Client: My target is the bacterial ubiquinone biosynthesis O-methyltransferase: MLTSGIKRSLKKVIYTGNKCYCPICETSLRQFYPAGIVPRENARCPVCGSLERHRMIWLYLNHETDLFVSRQKKMLHIAPESFFTDKLSKCSYIEYLSADIINPAAMVKMDITDIKYPDNSFDVIYCSHVLEHVPDDQTAMKELARVLSPKGWAILQVPIDTDQTFEDPTITDPQERERLFGQSDHVRVYGLDYKDRLEAAGFQVKVVPYLAQFDVSDKHRYGLGIDRDDIYFCQLR

The starting nanobody is: QVQLQESGGGLVQPGGSLRLSCAASGTDFSKRFWGWYRQAPGKERELVASISRSGTTNYAESVEGRFTISRDNVKNTLYLQMNSLKPEDTAMYYCRDRLGPSWGQGTQVTVSS

The predicted pose of the binder on its target:
């Protein structure tokens, strides 16, 4: 029976090439593979399972933030992706805490509408594709702001699919949620006003169109998306 | 294929300055993300300064305000200006393309107490 580390090593042998490179698992690849219900080309890393948005965020974290410089910091990672946890938990200068409401692989169980940590507990917060599942997202955003240190930062990502956020708290049926929100466990579709919702909770938000910094060949080489996928870099006001 | 050559290290008194250089070849320097790392005896290698292709810089706590990373895309050269040097800065210094596998040979910086 193979461990996850041995299984990943076997995948590296099978999928190795020189056309593409996954910056998360640091593997030279023949190609990225399609992913999603409506398949997107050049999306999934066959070795670590990362998608284009994970690689885009990883590049930003490494190159545009202080996450990986040698500065002691406390990090809260909500709904942790395993390929990020594998890297972040090994950094001696990062006091890393992963949290999830359900997933037992996280270090602690946490409801982000009621975070059981003091004000200003974390220097870095990363939370991706969580808030669209949270009925009271304003309380969650205020809690995330409350636990963020005054000189800290957060990256709070959601899918943005419209101009204005669409939500209806009276819709609780999973089949109706799938019809209206795109997934049975989504409670809203965020729009471009997402920045305003974050600012109402106490954040100063920089919206970063990071993919625009990459040319077509780089986007293909690193398996980055072709659609705009802005980074929401947040600090306390 | 990527070749990195660090230079500019040496022996310096506390409070002194050095400027490290890293000449890069075999890569498209302007498209890459660069960093200076250091490793003192018995310690882990640490990223002390980084510069993105857009010019965003970040520094380790121990060097902020004293070190300045810069890049010259015409000369394909990465620099680290090190001012107000302390004995704690004594280490082998390496440049790196932060997403590539290649390391340079390193250049020794020694700050005598």
């Amino acid at each position: 029976m193979l461990t996850s580390g041995i299984k990943r090593s076997l995948k590296k042998v099978i999928y190795t090439g020189n056309k593409c490179y996954c910056p998360i698992c640091e593997t030279s690849l023949r190609q990225f593979y399609p992913a999603g219900i409506v398949p997107r080309e050049n999306a999934r890393c066959p070795v670590c399972g990362s998608l284009e948005r994970h690689r885009m965020i990883w590049l930003y974290l490494n190159h545009e933030t202080d996450l990986f410089v040698s500065r002691q910091k406390k990090m809260l990672h909500i709904a942790p992706e395993s390929f990020f946890t594998d890297k972040l938990s090994k950094c001696s200068y990062i006091e890393y805490l992963s949290a999830d409401i359900i997933n037992p692989a996280a270090m602690v169980k946490m409801d982000i509408t009621d975070i059981k940590y003091p004000d200003n507990s974390f220097d870095v917060i990363y939370c991706s594709h969580v808030l669209e599942h949270v009925p009271d997202d304003q309380t969650a955003m205020k809690e995330l702001a409350r636990v963020l240190s005054p000189k800290g930062w957060a990256i709070l990502q959601v899918p943005i699919d419209t101009d204005q956020t669409f939500e209806d708290p009276t819709i609780t049926d999973p089949q109706e949620r799938e019809r209206l929100f795109g997934q049975s466990d989504h409670v809203r579709v965020y729009g471009l006003d997402y920045k305003d919702r974050l600012e109402a909770a106490g954040f100063q938000v920089k919206v970063v169109p990071y993919l625009a910094q990459f040319d077509v060949s780089d986007k293909h080489r690193y398996g980055l998306g072709i659609d705009r996928d802005d980074i929401y870099f947040c600090q306390l006001r | 294929q990527v070749q990195l050559q660090e230079s500019g290290g040496g022996l310096v008194q506390p409070g002194g300055s050095l400027r490290l250089s890293c000449a890069a070849s075999g890569t498209d320097f302007s498209k890459r993300f660069w960093g200076w790392y250091r490793q003192a005896p018995g310690k882990e290698r640490e990223l002390v300064a980084s510069i993105s292709r857009s010019g965003t810089t970040n520094y380790a706590e121990s060097v902020e305000g004293r070190f300045t990373i810069s890049r010259d895309n015409v000369k394909n050269t990465l620099y680290l200006q090190m001012n107000s040097l302390k004995p704690e800065d004594t280490a082998m210094y390496y440049c790196r393309d932060r997403l590539g596998p290649s390391w340079g040979q390193g250049t020794q910086v020694t700050v005598s107490s």

Where do they meet?

Consultant: The site centres on target residues N62 to R71, with Y210 to Y222 and Y21 alongside. Numbering is sequential along each chain, not an antibody scheme. All structures and outcomes here are model predictions, untested by experiment. Each step mutates the template, the best nanobody so far.

Client: What do R32Y, S54V and N58T do?

Consultant: The predicted effect is strongly negative. In the template, R32 hydrogen-bonds to target Y222, and N58 to the target's T65 backbone. The variant has no reliable placement, so its contacts are unknown.

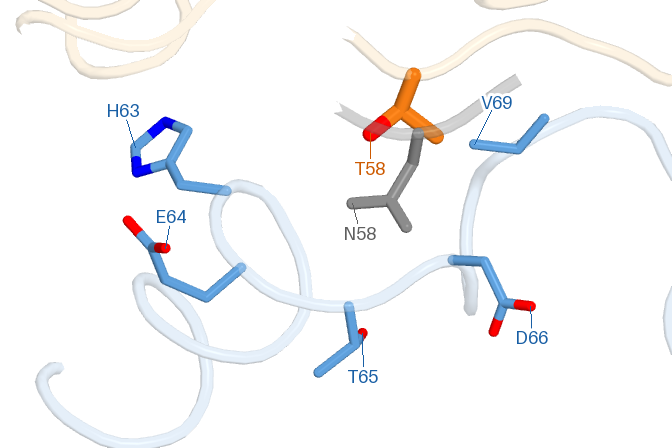
N58T near target E64, T65 and D66, with the old side chain gray, the new one orange and target residues blue. The close-ups each come from a single predicted structure, whose polar contacts are dashed; the text counts only contacts that most of the models share.

Client: And R32Q, R53S and L99V?

Consultant: Predicted binding is about unchanged, so the template stays. S53 loses the salt bridge to target D218, while V99 keeps contact with target L59 and H63. Q32 gives up a hydrogen bond but removes a positive charge near target R221, which may offset the losses.

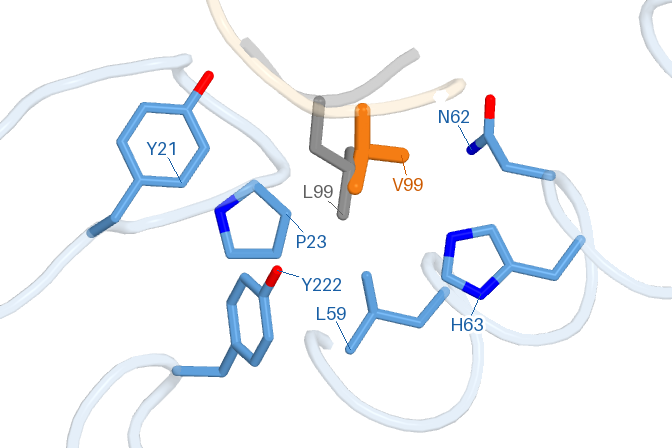
L99V beside target Y21, L59 and H63.

Client: What about S52R, N58Y and L99G?

Consultant: The modelled interaction gets weaker. In CDR2, R52 and Y58 both engage target E64, but glycine removes the CDR3 side chain that rests against target P23, L59 and H63. That loss may outweigh the gains.

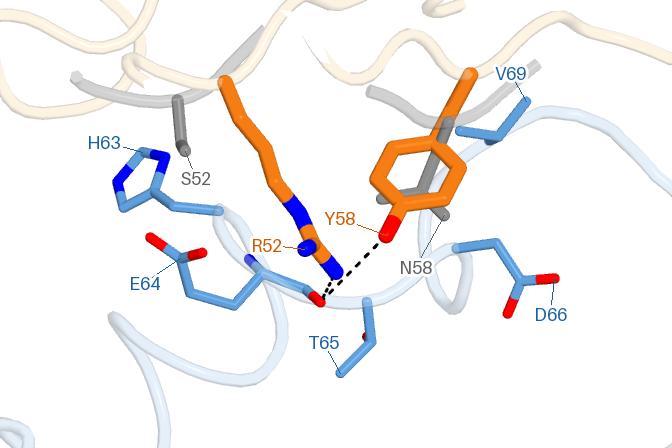
N58Y and S52R near target E64, T65 and D66.

Client: How do R53K, S54W and N58Q fare?

Consultant: They are predicted to weaken binding greatly. They alter CDR2 residues that reach target D218, E64 and T65, and no dependable complex emerges to show which change matters.

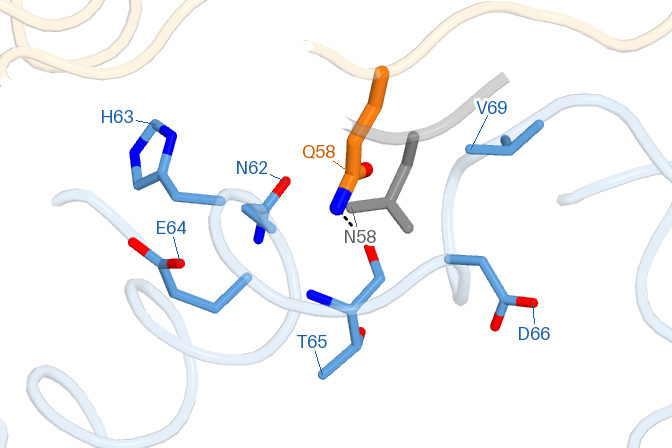
N58Q beside target T65, D66 and V69.

Client: Suppose the step is R32Q, S54H and N58V?

Consultant: This is expected to be a much weaker binder, with no clear docking position. Valine cannot make N58's side-chain hydrogen bond, and histidine adds bulk near target E64. Either could contribute.

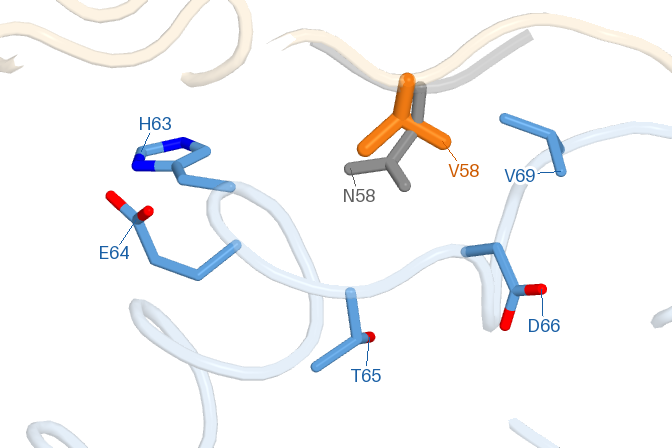
N58V near target E64, T65 and D66.

Client: What happens with K31Y, Y59L and L99Y?

Consultant: The modelled interaction gets far weaker, and its geometry is uncertain. Tyrosine cannot replace K31's salt bridge to target D215, and might crowd the space L99 occupies.

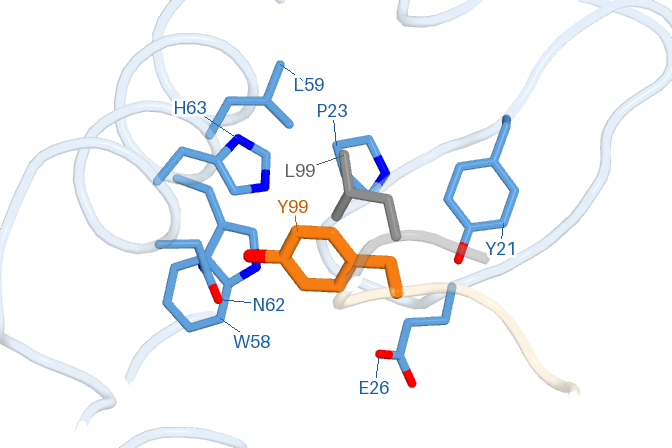
L99Y laid onto the earlier design's pose, near target Y21, L59 and H63.

Client: And S50L, S52A and P101N?

Consultant: The predicted effect is positive, and all three enter the template. S50 only grazes target V69, whereas L50 sits against both V69 and H63, plausibly improving nonpolar packing. A52 still touches target E64, whose hydrogen bonding shifts to nanobody S54. Position 101 has no consistent contact either way, and no mutation can take sole credit.

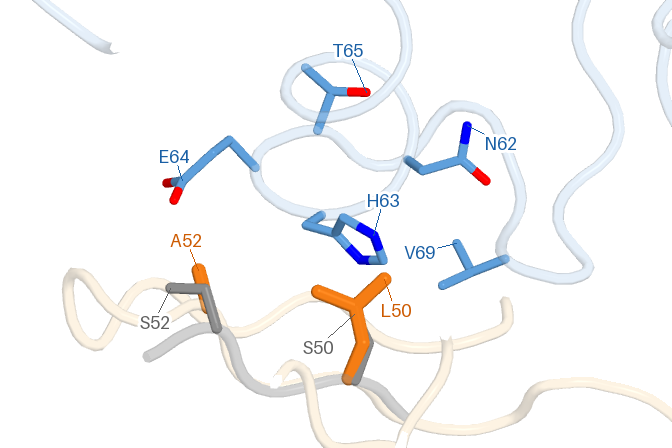
S50L and S52A beside target H63, E64 and V69.

Client: What about K31Q, A52H and N58Y?

Consultant: They are predicted to weaken binding sharply, leaving no trustworthy placement. Q31 lacks the charge that pairs K31 with target D215 and D218, and the two larger CDR2 side chains may fit poorly.

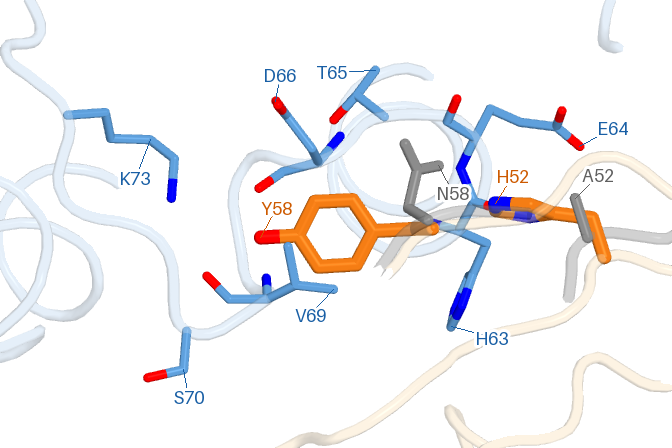
N58Y and A52H laid onto the earlier design's pose, near target E64, D66 and V69.

Client: How about A52G, R53W and S54D?

Consultant: The predicted effect is heavily negative. G52 has little contact left, W53 loses the salt bridge to target D218, and D54 puts a negative charge beside target E64 in place of a hydrogen bond. This acidic surface probably disfavors that charge shift.

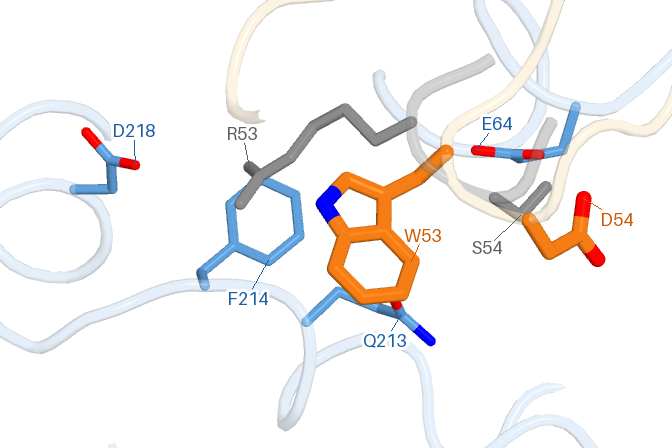
R53W and S54D near target E64, Q213 and D218.

Client: What do F33W and L99P give?

Consultant: A much weaker binder is expected. W33 keeps contact with target H63 and F214 and adds a hydrogen bond, but P99 loses target Y21, and L50 loses target V69. The larger ring or rigid proline may displace neighbouring residues.

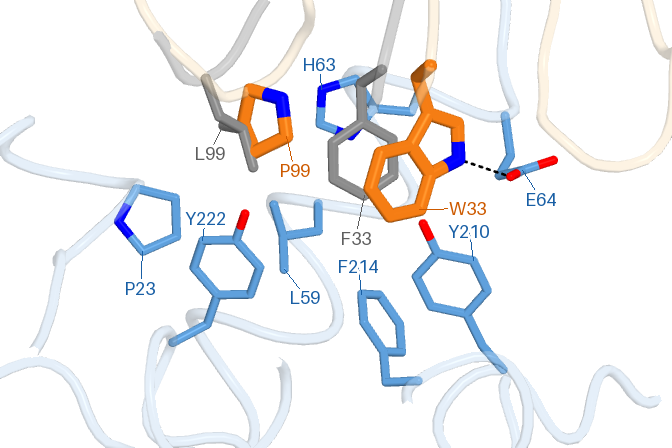
L99P and F33W among target L59, H63, F214 and Y222.

Client: And F33Y, L50N and Y59F?

Consultant: The modelled interaction gets weaker. Y33 trades contact with target F214 for a hydrogen bond to target Q213, and N50 trades packing for bonds to the target backbone. F59 keeps its backbone bond to target R71. The polar gains apparently fail to repay the lost packing.

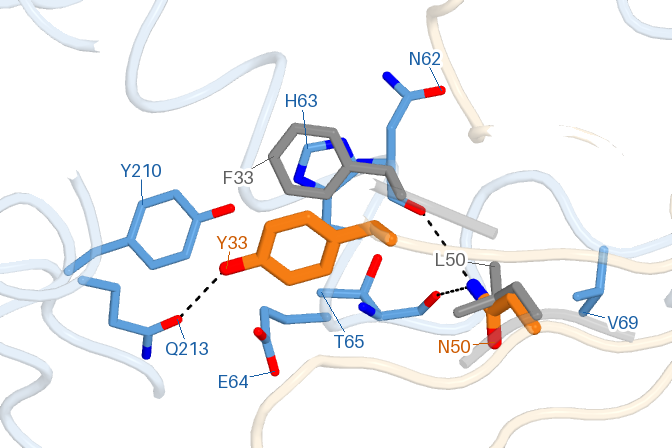
F33Y and L50N near target N62, H63, T65 and Q213.

Client: What follows from F33L and R98S?

Consultant: They are predicted to weaken binding severely, with no convincing arrangement of the complex. Template residues F33 and R98 both lie against target H63, so shrinking both may leave it poorly covered.

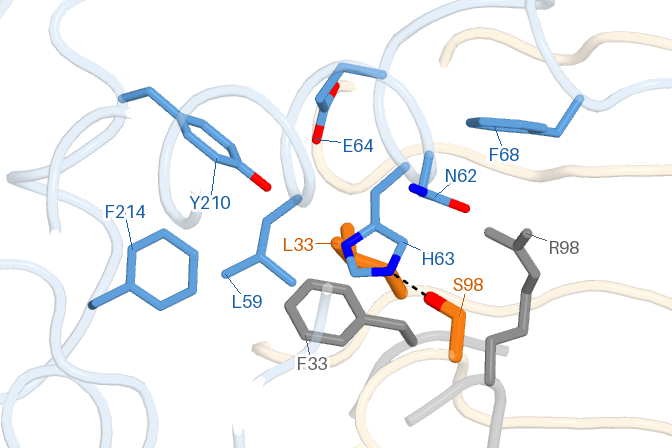
F33L and R98S beside target N62, H63 and F214.

Client: How do L50F, R53W and L99V fare?

Consultant: The predicted effect is strongly negative. F50 keeps leucine's partners, but W53 loses target D218 and V99 loses target Y21 and L59. The backbone bond from framework L47 to target S70 also disappears, suggesting a wider disturbance.

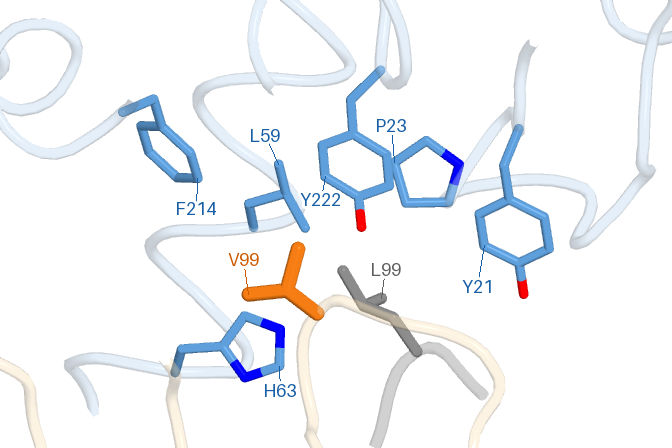
L99V near target Y21, L59, H63 and Y222.

Client: What about R32F, W34N and N58F?

Consultant: This is expected to be a stronger binder, and it becomes the template. F32 removes the charge near target R221 and takes over F33's contacts with target H63 and F214. Unlike W34, N34 hydrogen-bonds to both backbone and side chain of target H63. F58 loses a hydrogen bond but still lies against target T65 and D66. The CDR1 rearrangement may explain the gain, though the step cannot isolate it.

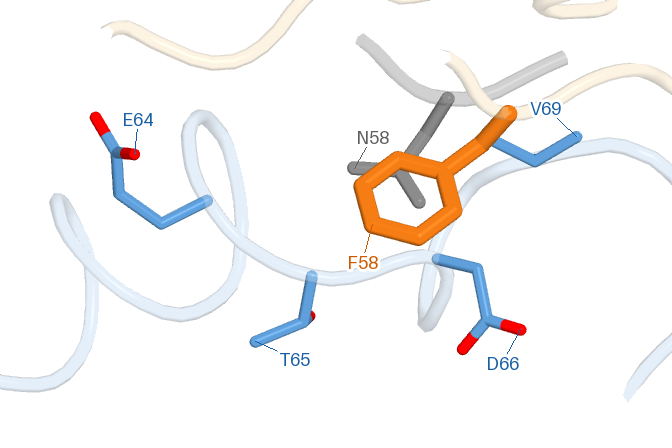
N58F beside target T65 and D66.

Client: And I51P with F58V?

Consultant: The modelled interaction gets much weaker, and no reliable placement remains. I51 only brushes target H63, so proline may act by distorting the strand entering CDR2. Valine also offers less surface to target T65 and D66.

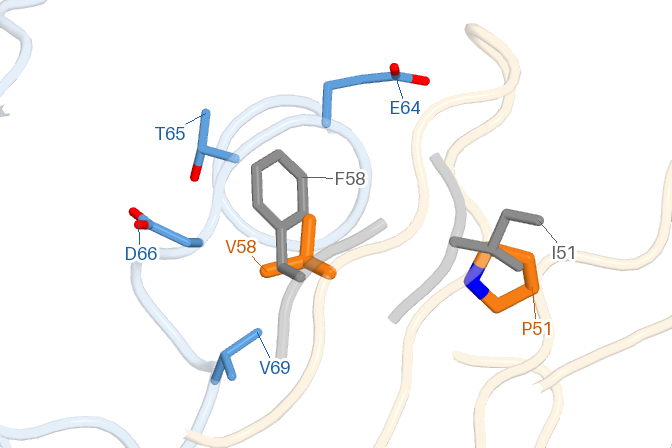
F58V and I51P near target E64, T65 and D66.

Client: What do F29S and F33I do?

Consultant: They are predicted to strengthen binding, and both join the template. Neither CDR1 position has a consistent target contact before or after, so the effect is probably indirect. In CDR3, R98 gains contact with target F214, while L99 gains target D218 and a backbone bond to target Y222.

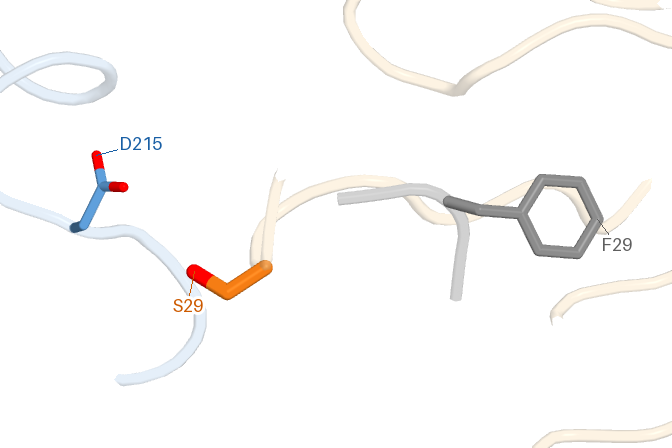
F29S near target D215, with the old binder laid onto the new pose.

Client: How about N34Q, F58K and N101L?

Consultant: The predicted effect is very negative, so the template stays. Q34 loses the bond to the target's H63 backbone, perhaps because it is too long. K58 keeps target D66 but loses T65, while L101 touches target Y21 as N101 does.

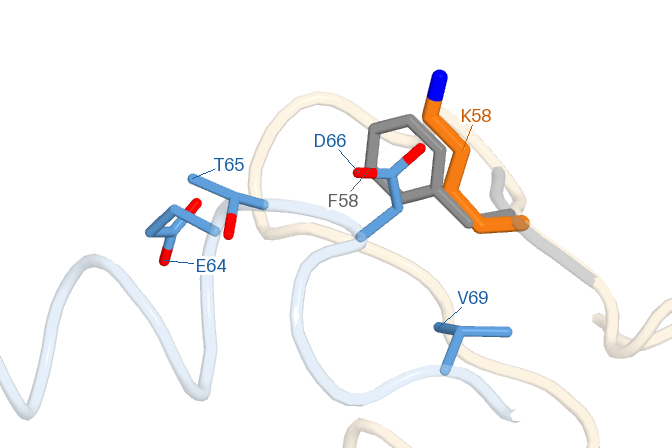
F58K beside target T65, D66 and V69.

Client: Which design is best overall?

Consultant: The one carrying F29S, R32F, F33I, W34N, S50L, S52A, N58F and P101N, which is expected to be a far stronger binder than the start: QVQLQESGGGLVQPGGSLRLSCAASGTDSSKFINGWYRQAPGKERELVALIARSGTTFYAESVEGRFTISRDNVKNTLYLQMNSLKPEDTAMYYCRDRLGNSWGQGTQVTVSS

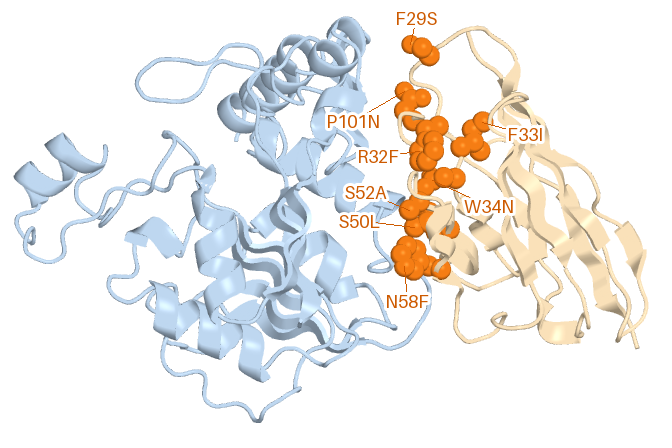
The final complex, with the target pale blue, the binder pale orange and side chains that differ from the start as orange spheres.

Client: What does this target want from a binder?

Consultant: The predictions favor surrounding target H63 with a short hydrogen-bonding side chain at nanobody position 34, leucine at 50 and arginine at 98. Leucine at 99 covers target L59, F214 and Y222. In CDR2, they favor a small residue at 52, arginine at 53 reaching target Q213, and phenylalanine at 58 against target T65 and D66. Nanobody E46, L47, Y59 to E61, and E64 hold the target's F68 to R71 stretch, partly through backbone bonds.

The predictions disfavor combinations with proline at 51 or 99, tryptophan at 53, asparagine at 50, or a bulky or acidic residue at 54. Because every step changes several residues, each of these preferences remains an inference.